# Minibinder changes against Myxococcia holo-[acyl-carrier-protein] synthase

Target, holo-[acyl-carrier-protein] synthase from Myxococcia: MRGIGTDIVDVRRLSRSMRRQASFVEMVFSENERRFCDAQPRPDRHYAARFAAKEAFLKALGMGVFGGVALREIEVVREPGGASLLRLGPTAAAALRQAGGDHPLLSLSHQREMALAFVVVP

Starting design, an 87-residue minibinder: QDLDFDVSDKEGRKKIAKILKRMNKEIEKNPDLRDSYFAKLLFYLDDPKDVKAFIKIAKKEKLKPIIKILEKILKLVEEDDEEEEDQ

Predicted complex (target, then binder):
């Protein structure tokens, strides 16, 4: 096991960021992520969970909050059957290899106005 | 999760300066990181006082790209607060 990361995001805080900057979602989330979140009854909860997942991944690699990987490269993908996993762009994949890690494992949860992500890098 | 830095503390300000210098260098090498750093700064610096403290540090270090990002963030945060008051 190369690392573990968790992050908790206040949904209301993320919603403020999205309100304050109209292009925030395009800055952080892939087109696929935006399409999924916007289709949900509470898009903000799903956006918050994905933001938490990206942060948790960077933490699992021992990188700080301002690690050198673009957030869009750390993509949360929903599988048929409801599972969530991470799909990595080139820079994120290189960081994973440099850490000696294998395919990351992702778990998401949310309750009320909090979203949580848990990432394991075997 | 909040940034765990104390702007009133000399050691905290040194940590912030180190981070801002690294961000500036990374953006020069990989402009695609600008959006991610903008979004993270906007998310984590929710209070105008924190944004102003970061601007002061960035100006002392003469980090023009970072100053530009933070000044835009300050306007966005201040503009949003005014709209909430006006209803």
């Amino acid at each position: 096991m190369r690392g573990i990361g968790t992050d908790i995001v206040d949904v209301r805080r993320l919603s403020r960021s999205m309100r304050r900057q109209a292009s925030f979602v395009e800055m952080v989330f892939s087109e696929n992520e935006r399409r999924f979140c916007d289709a949900q009854p509470r898009p903000d909860r799903h956006y918050a969970a994905r933001f938490a997942a990206k942060e948790a991944f960077l933490k699992a690699l021992g990188m700080g909050v301002f690690g050198g990987v673009a957030l869009r490269e750390i993509e949360v993908v929903r599988e048929p059957g409801g599972a969530s996993l991470l799909r990595l762009g080139p820079t994120a994949a290189a960081a994973l290899r440099q850490a000696g890690g294998d395919h990351p494992l992702l778990s998401l949860s949310h309750q009320r106005e909090m979203a949580l992500a848990f990432v394991v890098v075997p | 999760q909040d940034l765990d830095f104390d702007v009133s503390d000399k050691e905290g300000r040194k940590k912030i300066a180190k981070i801002l210098k690294r961000m500036n260098k990374e953006i020069e090498k990989n402009p695609d990181l600008r959006d991610s750093y903008f979004a993270k700064l906007l998310f984590y610096l929710d209070d105008p006082k924190d944004v102003k403290a970061f601007i002061k540090i960035a100006k002392k270090e003469k980090l023009k790209p970072i100053i530009k990002i933070l000044e835009k963030i300050l306007k966005l945060v201040e503009e949003d607060d005014e709209e909430e008051e006006d209803q």

The target's site included a hydrophobic patch (Val9, Leu14, Phe24, Phe51), a basic helix (Arg13, Arg16, Arg19, Arg20), acidic Glu55 and a loop from Val65 to Ala70. The binder's helix 2 lay across the site, with helix 1 beside the loop and helix 4 facing Arg19 and Arg20.

All structures were computed, and each shift in binding reflects how a structure prediction model rated the variant's interface, with nothing measured. Each step was made on the best design so far, called the parent.

## Step 1: R22M, D35L, F43G

With R22M, D35L and F43G, the design was predicted to bind far worse. No reliable pose emerged. In the parent, binder Phe43 had rested against the target's Val9, Arg13, Leu14 and Phe51, and binder Asp35 had paired with target Arg72, while binder Arg22 was peripheral. Glycine offers no side chain and destabilizes helices, making F43G a plausible culprit, though leucine also gave up the salt bridge.

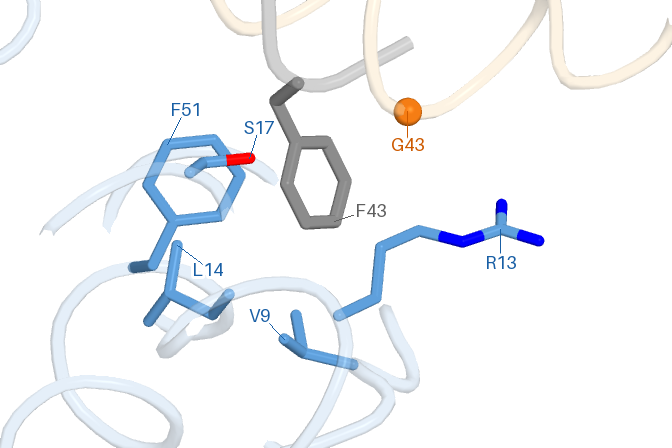
F43G beside the target's Val9, Arg13, Leu14 and Phe51, with the old side chain gray, the new one orange and target residues blue. These views use one predicted model apiece and draw its polar contacts as dashes; the text follows the consensus of the predictions, so the two can differ.

## Step 2: D32H, L41V, F43E

D32H, L41V and F43E weakened predicted binding. Binder Glu43 hydrogen-bonded to target Ser17 but lost Val9, and placing a charge beside the target's Leu14 and Phe51 was probably costly. Binder Val41 still met target Phe66, and His32 stayed marginal. Binder Glu84 also lost its salt bridge to target Arg19.

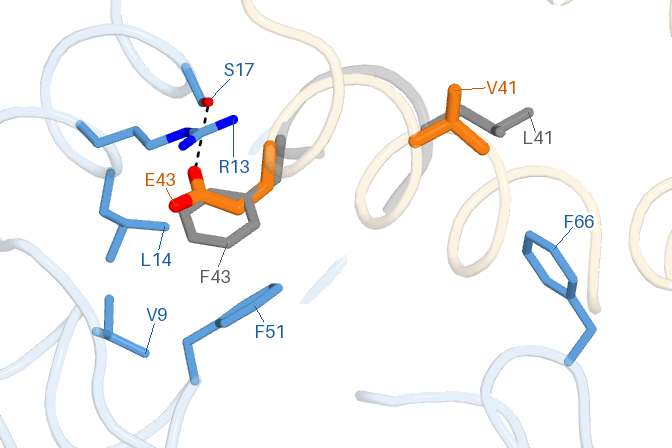
F43E and L41V with the target's Val9, Leu14, Ser17, Phe51 and Phe66.

## Step 3: E26I, D32F, L76I

The variant carrying E26I, D32F and L76I was predicted to bind worse. Binder Phe32 gained packing on the target's Ala70 and Thr91, Ile76 shifted from target Gln21 to Arg20, and the binder's Ile26 only grazed the loop. These contacts did not clearly explain the decline.

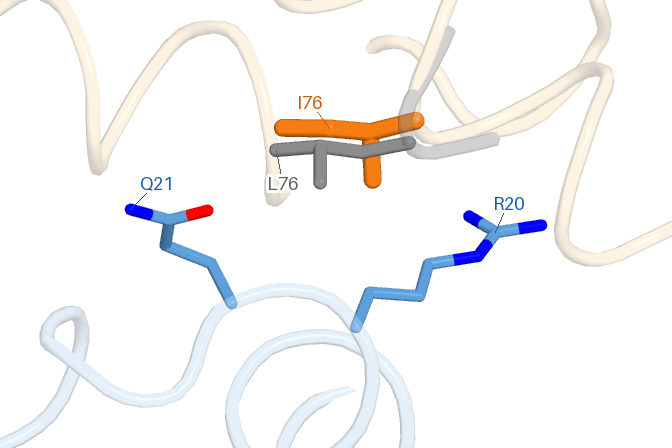
L76I near the target's Arg20 and Gln21.

## Step 4: E26T, D81N, E84Q

E26T, D81N and E84Q improved predicted binding, and this design became the parent. On helix 4, salt bridges gave way to a hydrogen bond from Asn81 to target Arg20 and packing of Gln84 on target Arg19. Binder Asp46 gained a backbone hydrogen bond to that same Arg20, while binder Thr26 remained peripheral. Removing three acids may have eased charge crowding on the binder, but no change was tested alone.

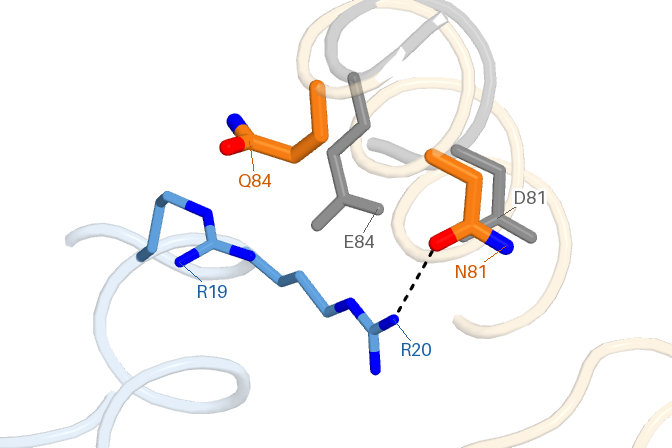
E84Q and D81N facing the target's Arg19 and Arg20.

## Step 5: R22Q, S36N, Y37H

After R22Q, S36N and Y37H, the design was predicted to bind better, and all three were carried forward. Binder Asn36 kept serine's hydrogen bond to the backbone of target Leu71 and now packed on Ala70. Binder His37 stayed against target Phe66 but lacked tyrosine's bonds to the loop backbone, and binder Gln22 hardly reached the target. Meanwhile, the inherited Thr26 hydrogen-bonded to the target's Phe66 backbone and settled against Gly67, suggesting that the loop had found a better fit.

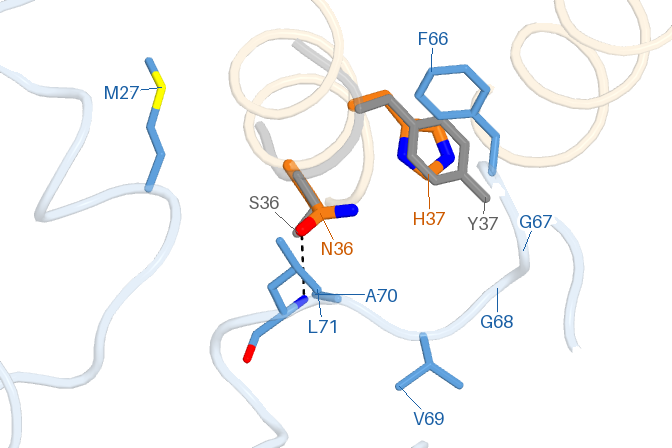
S36N and Y37H along the target's loop from Phe66 to Leu71.

## Step 6: K40L, L41V, L42F

Predicted binding fell sharply with K40L, L41V and L42F. Binder Lys40 had formed a salt bridge with target Glu55 and a hydrogen bond to the Val65 backbone. Leucine could pack there but make neither bond, a likely cost. Binder Val41 kept target Phe66, and Phe42 spread onto the target's Ser17 and Arg20, but binder Thr26 lost its bond to the loop.

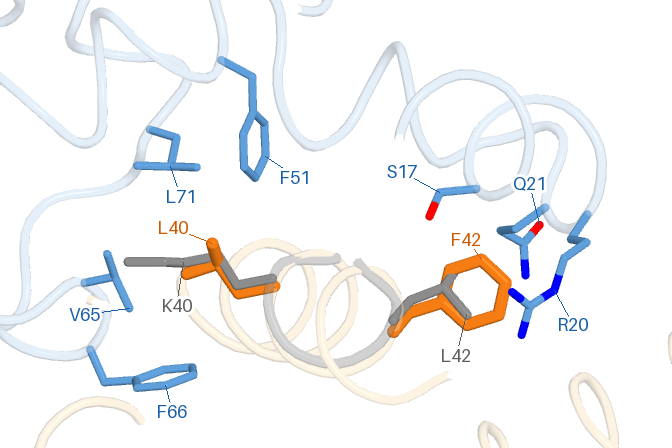
K40L and L42F with the target's Ser17, Arg20, Gln21, Val65, Phe66 and Leu71.

## Step 7: L42Y, F43E, K72Q

L42Y, F43E and K72Q gave a design predicted to bind much worse. It could not be placed confidently on the target. Binder Leu42 had lain against target Gln21, which Lys72 only brushed, while binder Phe43 had covered the hydrophobic patch. F43E had retained a pose in step 2, so the accompanying changes or the different parent probably contributed.

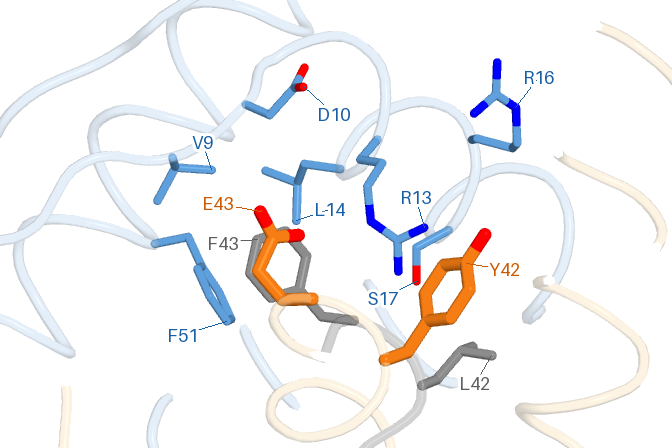
F43E and L42Y near the target's Val9, Arg13, Leu14, Ser17 and Phe51.

## Step 8: L76M, V77K, D80T

The combination of L76M, V77K and D80T was predicted to bind worse. Binder Thr80 lost aspartate's salt bridges to the target's Arg19 and Arg20, and binder Lys77 brought a positive charge close to that Arg20, which also lost its bond to binder Asn81. Poorer charge matching likely outweighed the packing of binder Met76 on target Gln21.

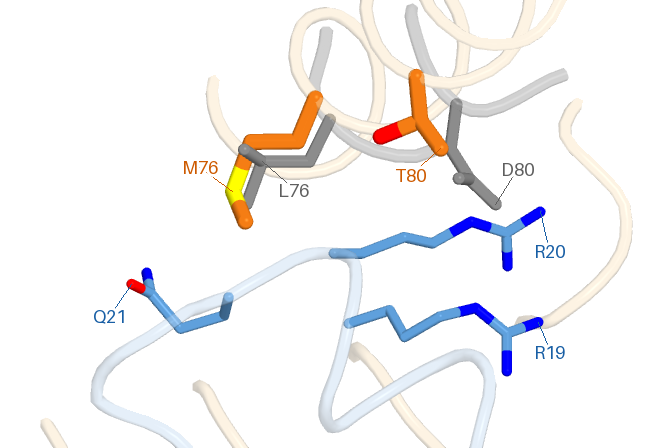
D80T and L76M beside the target's Arg19, Arg20 and Gln21.

## Step 9: I19Y, L33K, F38I

A large drop in predicted binding followed I19Y, L33K and F38I. Binder Tyr19 still touched target Phe66, but Lys33 lost target Ala70 and the smaller Ile38 lost target Gln21. The binder's Met23 and Thr26 also lost their hold on the loop. Despite new hydrogen bonds elsewhere, the nonpolar surface around the target's loop seemed to have been disrupted.

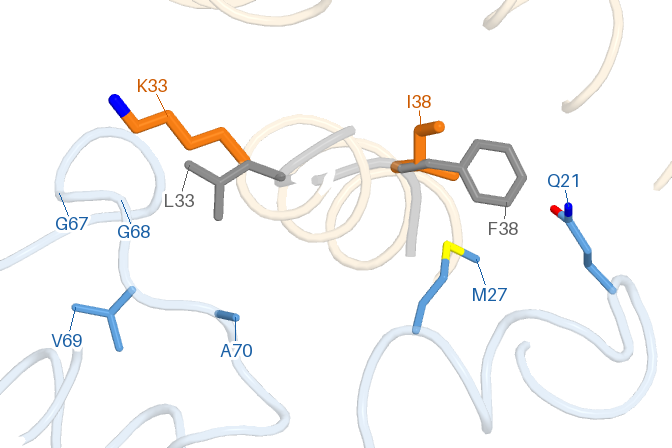
L33K and F38I with the target's Gln21, Met27, Gly68 and Ala70.

## Step 10: A39Q, L41F, F43Y

With A39Q, L41F and F43Y in place, the binder was predicted to bind far worse. Its Gln39 reached target Val28, its Phe41 stayed on target Phe66, and its Tyr43 lost target Phe24. Binder Phe38 and Tyr44 also lost packing. Larger side chains may have shifted helix 2, while the new amide and hydroxyl probably suited their nonpolar surroundings poorly.

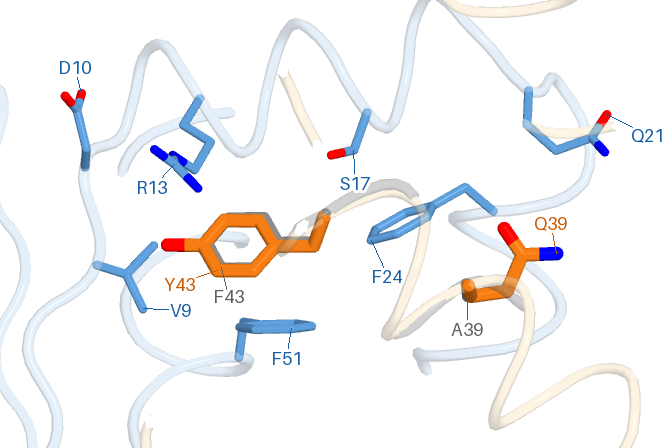
F43Y and A39Q near the target's Val9, Arg13, Phe24 and Phe51.

## Step 11: F43L, V77Q, D80Q

F43L, V77Q and D80Q lowered predicted binding. Binder Leu43 retained the target's Arg13, Leu14 and Phe51 but no longer reached Val9 or Phe24. Binder Gln77 still packed on target Arg20, and Gln80 offered that arginine a hydrogen bond in place of the former salt bridges. Either thinner hydrophobic coverage or the missing charge could have been responsible.

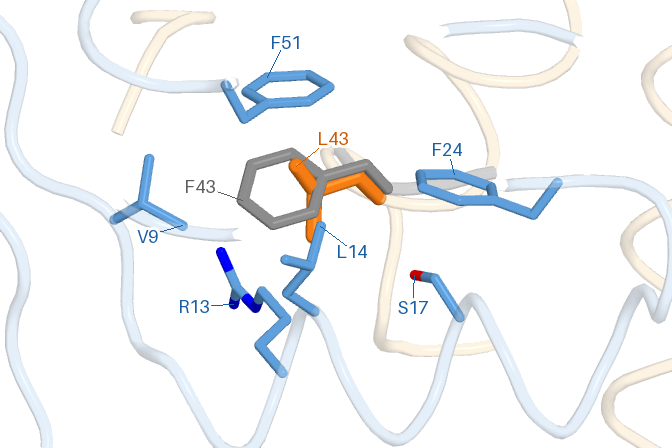
F43L among the target's Val9, Arg13, Leu14, Phe24 and Phe51.

## Step 12: Q1R, Q22M, V77I

Q1R, Q22M and V77I left predicted binding about the same, and the parent was retained. Binder Arg1 gained a salt bridge to target Glu55 and hydrogen bonds involving the target's Asp7 and Met63, but sat close to positively charged target Lys59. The binder's Met22 and Ile77 behaved like their predecessors. Repulsion, or the flexibility of a chain end, may have offset the new contacts.

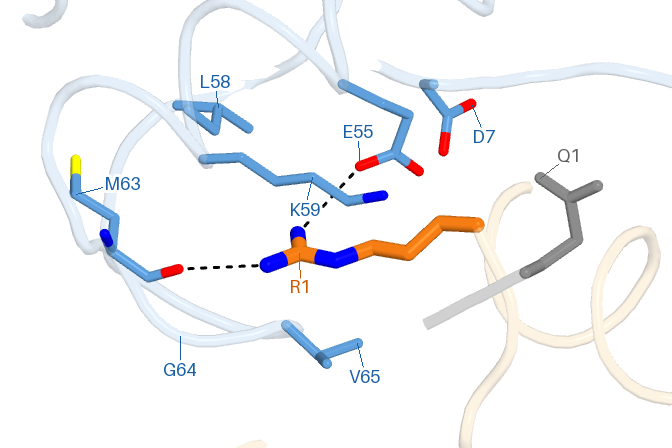
Q1R near the target's Asp7, Glu55, Lys59 and Met63.

## Step 13: A39M, K40F, D46W

The design with A39M, K40F and D46W was predicted to bind much worse. Binder Met39 and Phe40 touched more of the target, yet Phe40 could not bond to the target's Glu55 or Val65 backbone. Binder Trp46 traded salt bridges with the target's Arg16 and Arg20 for packing on Arg13 and Arg16. Binder Phe38 and Tyr44 lost contacts too, so added bulk apparently did not compensate for the missing charge pairs.

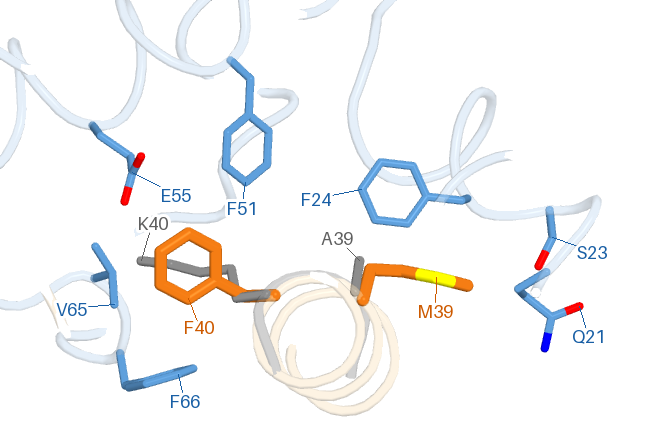
K40F and A39M with the target's Phe24, Phe51, Glu55, Val65 and Phe66.

## Step 14: D35F, N36Y, F43E

For D35F, N36Y and F43E, predicted binding was far worse. No dependable complex was obtained. Binder Asp35 had rested on target Met27, and binder Asn36 had bonded to the target's Leu71 backbone. Aromatic rings may have crowded those spots, while glutamate at position 43 again removed the ring that covered the hydrophobic patch.

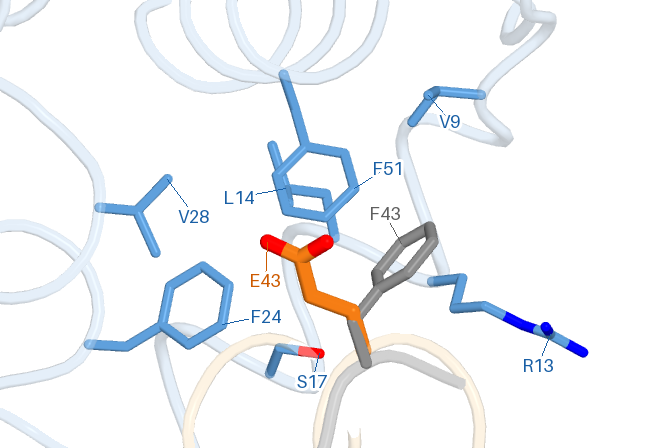
F43E, with the variant laid onto the parent's pose, near the target's Val9, Leu14, Phe24 and Phe51.

## Step 15: A39Y, K40E, L76Q

A39Y, K40E and L76Q cut predicted binding steeply. Binder Glu40 faced target Glu55, likely turning attraction into repulsion, and lost the bond to the target's Val65 backbone. Binder Tyr39 spread onto the target's Gln21 and Ser23, while neighboring Phe38 lost its packing. A new hydrogen bond from binder Gln76 to target Gln21 was evidently not enough.

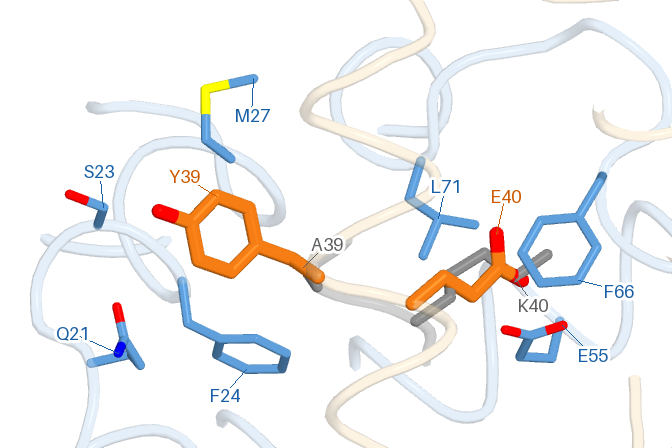
K40E and A39Y with the target's Gln21, Ser23, Phe24, Met27 and Glu55.

## Step 16: Q1F, A39L, K40R

With Q1F, A39L and K40R, the design was predicted to bind worse. Binder Arg40 preserved the bonds to the target's Glu55 and Val65 but lost Phe66, and binder Phe1 packed near target Lys59. Binder Leu39 reached further, while Phe38, Phe43 and Tyr44 each shed a contact. Keeping the positive charge may explain why the decline was milder than in other steps that replaced Lys40.

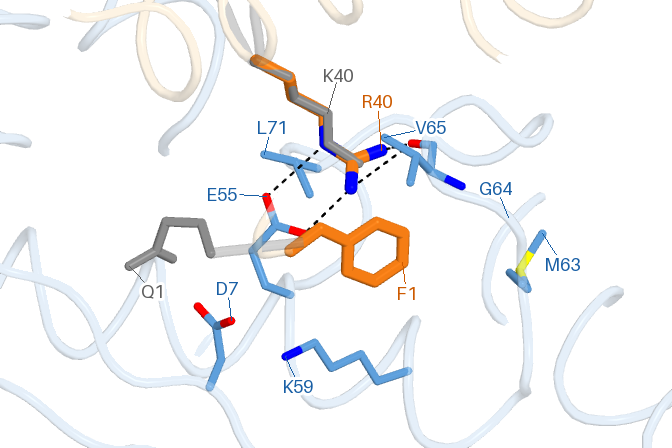
K40R and Q1F near the target's Asp7, Glu55, Lys59, Val65 and Leu71.

## Final design

The best design came from step 5. It carried R22Q, E26T, S36N, Y37H, D81N and E84Q, had a confidently modelled interface, and was predicted to bind better than the start.

Final sequence: QDLDFDVSDKEGRKKIAKILKQMNKTIEKNPDLRDNHFAKLLFYLDDPKDVKAFIKIAKKEKLKPIIKILEKILKLVEEDNEEQEDQ

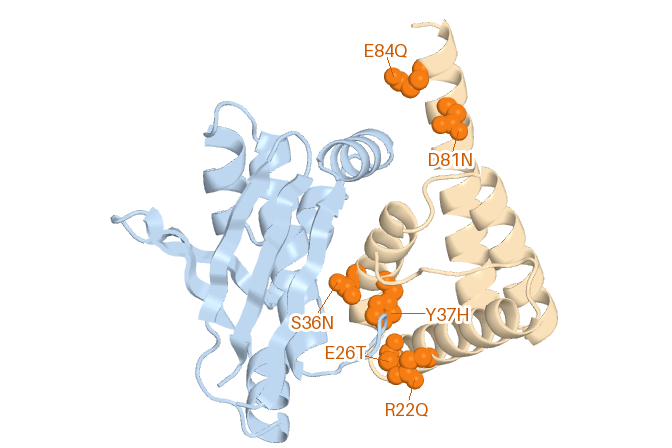
The final complex, with the target pale blue, the binder pale orange and side chains that differ from the start as orange spheres.

## What the target wants from a binder

Because changes came in groups, these preferences are inferences. The predictions favored an interface centered on binder helix 2: phenylalanine at 43 on the target's hydrophobic patch, lysine at 40 pairing with target Glu55, and small alanine at 39 against the target's Phe24 and Met27. Every design replacing one of these was predicted to bind worse.

Around the target's Phe66 loop, the predictions favored nonpolar packing from binder Ile19, Met23, Leu33 and Leu41, with histidine at 37 and compact hydrogen-bonding residues at 26 and 36. Against the target's arginines, they favored aspartates at binder positions 46 and 80 and a nonpolar residue at 77, while neutral amides served at 81 and 84.

They disfavored extra bulk at binder position 39, a smaller or more polar residue at 43, loss of the positive charge at 40, and lysine next to target Arg20. Added contacts alone were a poor guide to predicted binding.